# Editing a nanobody against a Hydra TRAF6-like protein

A loop valine anchors this site on TNF receptor-associated factor 6-A-like from Hydra vulgaris, offering a binder both backbone hydrogen bonding and hydrophobic packing.

Target: MESSDLEKYGGYNAQFLHELLDDYECPVCSMALREPVLTLCGHRLCFSCSEEIKKRNYGVLVCPLDKTILNSEKVFPDKFTERAILQLKVKCDNFLKSCQWTGELKTIN

Starting nanobody: DVQLVESGGGLVQPGGSLRLSCAASESIFSILAMAWYRQGPGEQRELVAVINLLGITRYADSVKGRFTISRDNAKNMVYLLMSNLRPEDTAVYYCNRRRNDPWGQGTQVTVSS

Predicted complex (target, then binder):
């Protein structure tokens, strides 16, 4: 893994105002889904995490939760989940110290 | 199904160290984010540390600087090195992926003089 890829890898690492729903968490990176894809077997991954699985598995995406082999016809961009996650309320990194700001995730990313 | 077995707990004095181990039954766990959780007396289970497929880690504020999560994908193992232990770290520790999956037996850590 090249160091430049680490800053763009995976999901959103934000302090959510309320606990993140399990369905909004990527099982690969353990962050809020960024550019989620929905698999035909019913699971969600960040797009970058799905690409990493392919990279590690000779170009073949395998669902990490149930081992289903997923070609391009079995994986879909999930714009509904993407919008839902971007509307979640987050708080600033220094919440309770010097900052009381909260707002939607989309406003800081 | 998938099995995760925790070990390495015990009784330790404040300031001491322990290394917990988590053995996974399948190599698929090397792709998943894996985590340690703990549940103290009368408390809800809380997240302690997470490691993802790239080795990127995240820690609860209460353990930062004292605990280190690591993994050995060749052996299907996840570890939690706990240093400078405090009585507040007393809990049953569980290894699991980041979902509401079945939990193992856990391993008891007791920090007491």

Every structure and effect here comes from computational prediction, not measurement. Numbering is sequential along each chain, not by an antibody scheme. Each step edits the working design, the best nanobody so far.

## Step 1: L54T and R98G

Q: In CDR2, L54 grazes target L6, Y9, E52 and R56; in CDR3, R98 meets target E25. What do L54T and R98G do?

A: The modelled interaction gets weaker. T54 rests on target Y9, while G98 has no lasting contact. The smaller side chains probably cover less surface.

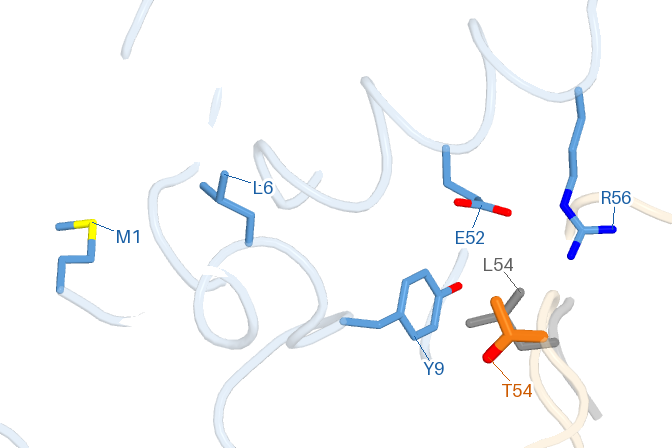
L54T, old side chain gray and new orange, with target L6, Y9, E52 and R56 in blue. These views use one predicted model apiece and draw its polar contacts as dashes; the text follows the consensus of the predictions, so the two can differ.

## Step 2: L54F and N100L

Q: L54 sits loosely, and N100 hydrogen-bonds to target D22. What about L54F with N100L?

A: The modelled interaction holds steady. F54 reaches target L6, Y9, G10, C29, C49 and E52, and L100 meets target L65. Losing the D22 bond and binder L53's contact with target R56 may offset this.

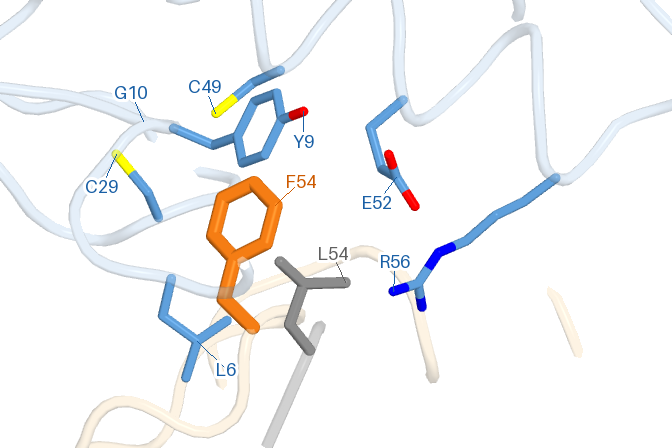
L54F with target Y9, G10, C29, C49 and E52.

## Step 3: A33G and R99K

Q: In CDR1, A33 pairs backbones with target P27 and V28 and touches S30; R99 skims target D22 and L65. How do A33G and R99K fare?

A: The modelled interaction gets much weaker. Backbone pairing survives and K99 bonds to the target backbone, but target S30 loses the alanine's packing and a bond from binder R58. Glycine may loosen the loop.

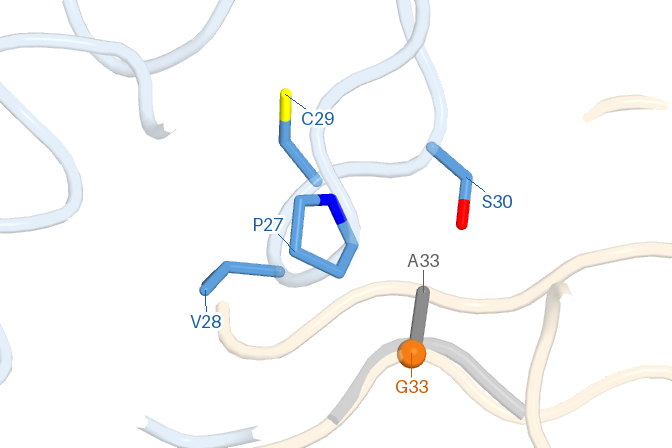
A33G with target P27, V28, C29 and S30.

## Step 4: L53F and I56G

Q: L53 lies against target V28, E52 and R56, and I56 against target L6. What follows from L53F and I56G?

A: Little changes in the modelled interaction. F53 adds target Y9 and C29, perhaps balancing the contact that G56 gives up.

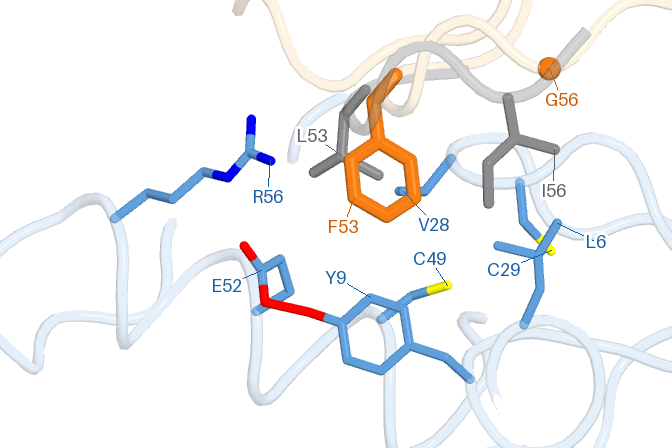
L53F and I56G with target L6, Y9, V28 and C29.

## Step 5: A33V and L53Y

Q: Binder A33 and L53 both contact target V28. What if A33V and L53Y enlarge them?

A: A far weaker modelled interaction results, with no reliable placement. A branched valine may crowd the backbone pairing, though the tyrosine could contribute.

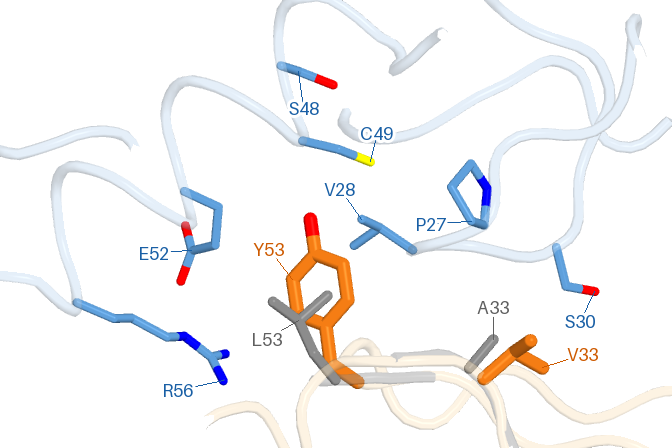
L53Y and A33V with target P27, V28, E52 and R56.

## Step 6: L32Y and N100Q

Q: L32 nestles among target P27, P64 and L65, and N100 bonds to target D22. What do L32Y and N100Q bring?

A: The modelled interaction weakens sharply, and the pose is uncertain. Tyrosine may be too bulky for this hydrophobic patch.

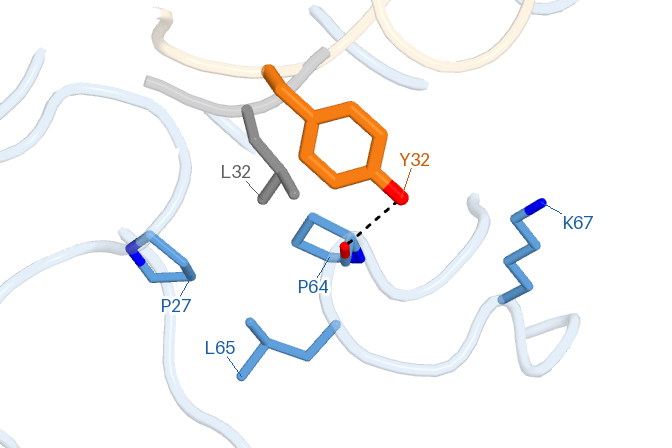
L32Y with target P27, P64 and L65.

## Step 7: V50D and N100Y

Q: V50 brushes target S30, while N100 holds target D22. What happens with V50D and N100Y?

A: They weaken the modelled interaction, although Y100 meets target L65 and binder R99 gains a salt bridge to target E25. The lost hydrogen bond or an unpaired D50 charge may be responsible.

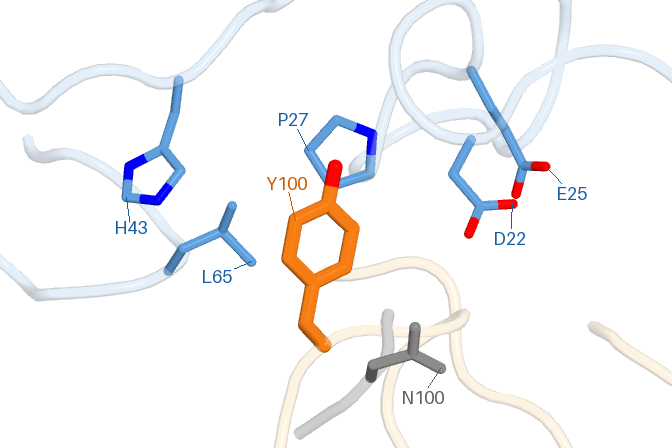
N100Y, with the old binder overlaid on the new pose, beside target D22, E25 and L65.

## Step 8: L53P and R58L

Q: L53 covers target V28, E52 and R56, and R58 hydrogen-bonds to target S30. How about L53P with R58L?

A: The modelled interaction becomes far weaker, leaving no trustworthy pose. Proline may distort CDR2, and leucine cannot replace arginine's side-chain hydrogen bonds.

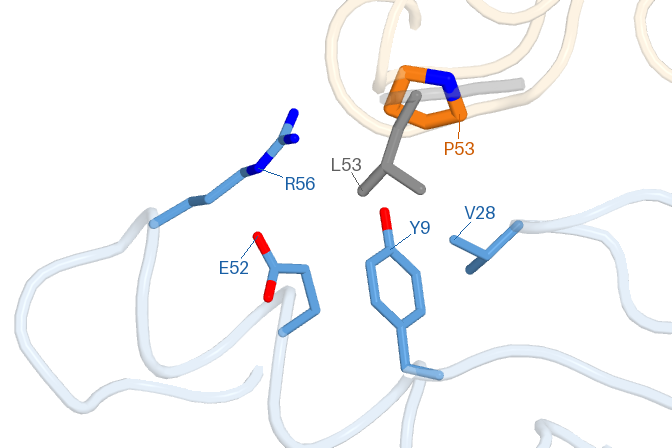
L53P with target V28, E52 and R56.

## Step 9: I28E and N52F

Q: Binder I28 touches target P64, and binder N52 touches target C29. Where do I28E and N52F lead?

A: To a much weaker modelled interaction of uncertain geometry. Charge beside the proline or crowding near the cysteine could explain it.

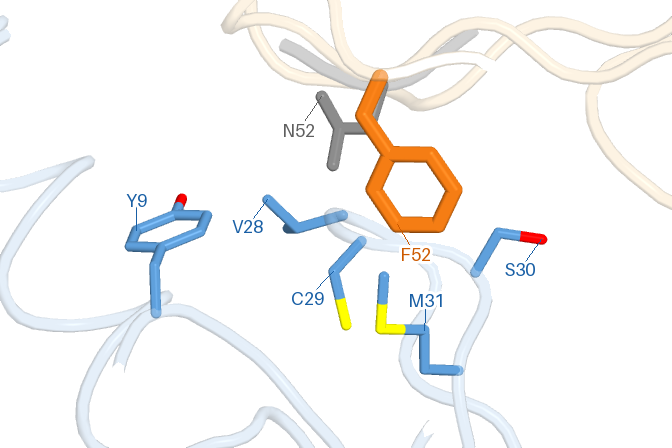
N52F, overlaid on the earlier design's pose, with target V28, C29 and S30.

## Step 10: L53F and L54Y

Q: L53 rests on target V28, E52 and R56, beside the loosely held L54. What do L53F and L54Y do?

A: The modelled interaction gets stronger, and both edits enter the working design. F53 pairs backbones with target V28, while Y54 covers target Y9, C29, C49 and E52. Its ring plausibly fills space that leucine leaves open.

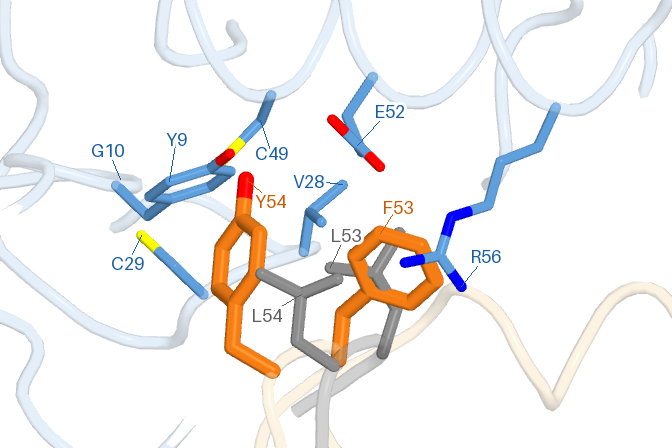
L54Y and L53F with target Y9, V28, C29, C49 and E52.

## Step 11: F29L and I31Y

Q: Binder F29 has no lasting contact, and I31 touches target I53 and P64. What comes of F29L and I31Y?

A: A stronger modelled interaction, so both carry forward. Y31 touches target I53, L29 stays free, and binder L32 regains target L65. These contacts do not clearly explain the gain.

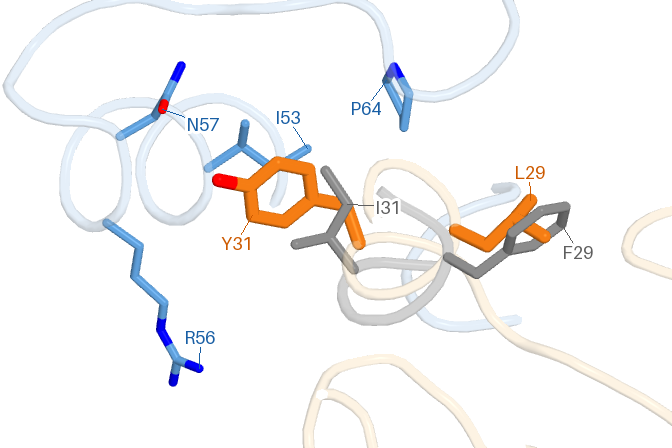
I31Y and F29L with target I53, R56, N57 and P64.

## Step 12: E26D and F53L

Q: E26 forms a salt bridge with target K67, and F53 contacts target V28, E52 and R56. What about E26D with the reversion F53L?

A: The modelled interaction strengthens, and both are kept. Each position retains its partners, while binder I28 and Y31 reach target V62 and Y31 adds target R56. The shorter acid may draw CDR1 closer.

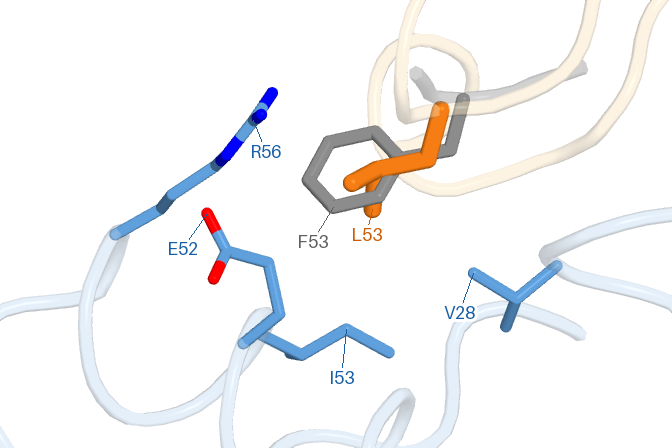
F53L with target V28, E52, I53 and R56.

## Step 13: L53M and R98D

Q: L53 meets target V28, E52 and R56; R98 now bridges to target E25 and bonds to S30. How do L53M and R98D fare?

A: The modelled interaction stays level, so neither is kept. M53 adds target I53 and a backbone hydrogen bond to R56, possibly compensating for D98 losing contact.

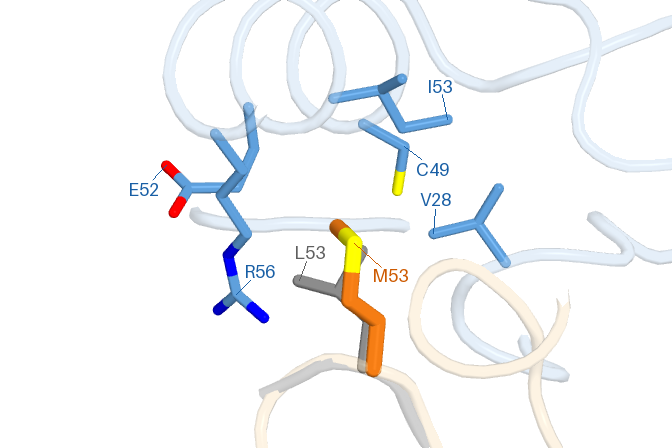
L53M with target V28, E52, I53 and R56.

## Step 14: N52Y and L53Q

Q: Binder N52 and L53 bond to the backbones of target C29 and V28, respectively. What follows N52Y and L53Q?

A: The modelled interaction gets far weaker, without a dependable pose. Tyrosine may not fit, echoing N52F, and glutamine may pack poorly against valine.

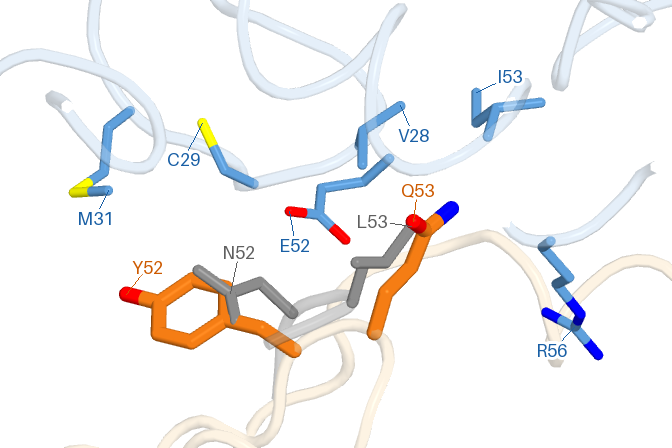
L53Q and N52Y with target V28, C29 and M31.

## Step 15: Y31R and Y54T

Q: Y31 contacts target I53, R56 and V62 and bonds to N57; Y54 covers the patch around target Y9 and C49. What do Y31R and Y54T change?

A: They greatly weaken the modelled interaction and leave the placement unresolved. Aromatic packing is probably lost, and R31 may repel target R56.

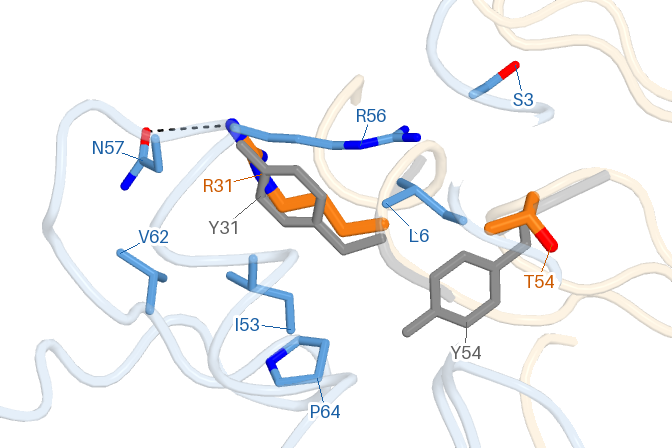
Y31R and Y54T with target L6, I53, R56, N57 and V62.

## Step 16: L32V and R98Y

Q: L32 touches target P27, P64 and L65, and R98 engages target E25 and S30. What happens with L32V and R98Y?

A: The modelled interaction is about unchanged, and the working design stands. V32 keeps only target P64, but Y98 bonds to target E25 and lies against S30, which may compensate.

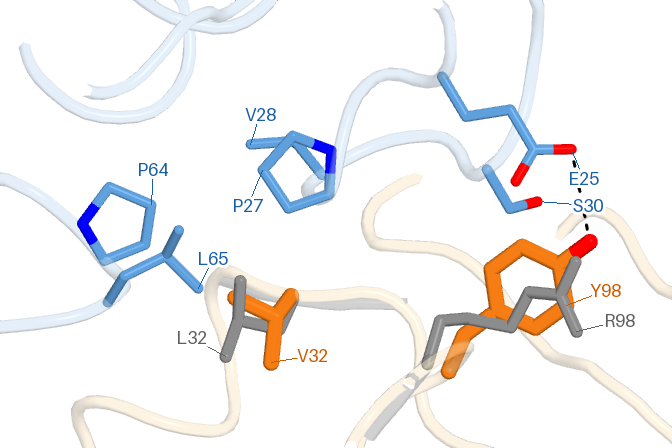
L32V and R98Y with target E25, S30, P64 and L65.

## Step 17: Y31M and R99Y

Q: Y31 spans target I53, R56, N57 and V62, and R99 leans on target D22. What about Y31M with R99Y?

A: The modelled interaction is comparable, so neither is adopted. M31 keeps target I53 and R56, while Y99 bonds to target H43 and touches L65, perhaps offsetting CDR1's losses.

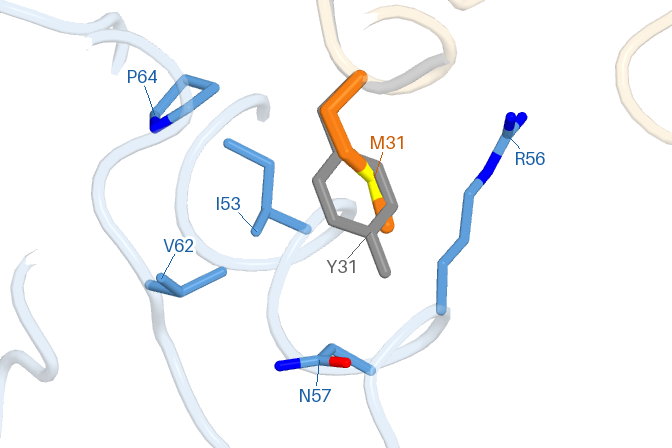
Y31M with target I53, R56, N57 and V62.

## What this target wants

The best design comes from step 12 and carries E26D, F29L, I31Y and L54Y. Its modelled interaction is far stronger than the starting nanobody's, with a confidently predicted interface.

Final nanobody: DVQLVESGGGLVQPGGSLRLSCAASDSILSYLAMAWYRQGPGEQRELVAVINLYGITRYADSVKGRFTISRDNAKNMVYLLMSNLRPEDTAVYYCNRRRNDPWGQGTQVTVSS

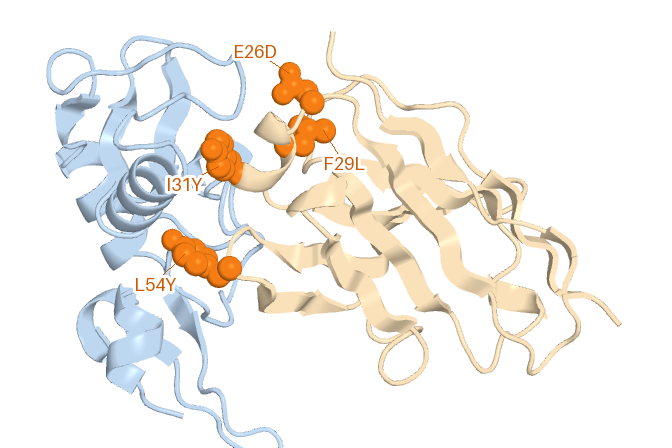
The final complex, target pale blue and binder pale orange, with side chains changed from the start as orange spheres.

The predictions favor backbone pairing with target P27 and V28 through binder A33 and a hydrophobic residue at 53, supported by hydrogen bonds from N52 and R58 to target C29 and S30. Around this core, they favor an aromatic at binder 54, tyrosine or methionine at 31, aliphatic side chains at 28 and 32 near target P64, and an acid at 26 facing target K67. CDR3 appears more tolerant.

Because edits come in pairs, individual effects remain inferences. With that caution, the predictions argue against bulk at binder 32 or 52, replacing A33 or R58, charge at 28, 31 or 50, proline or glutamine at 53, and threonine at 54.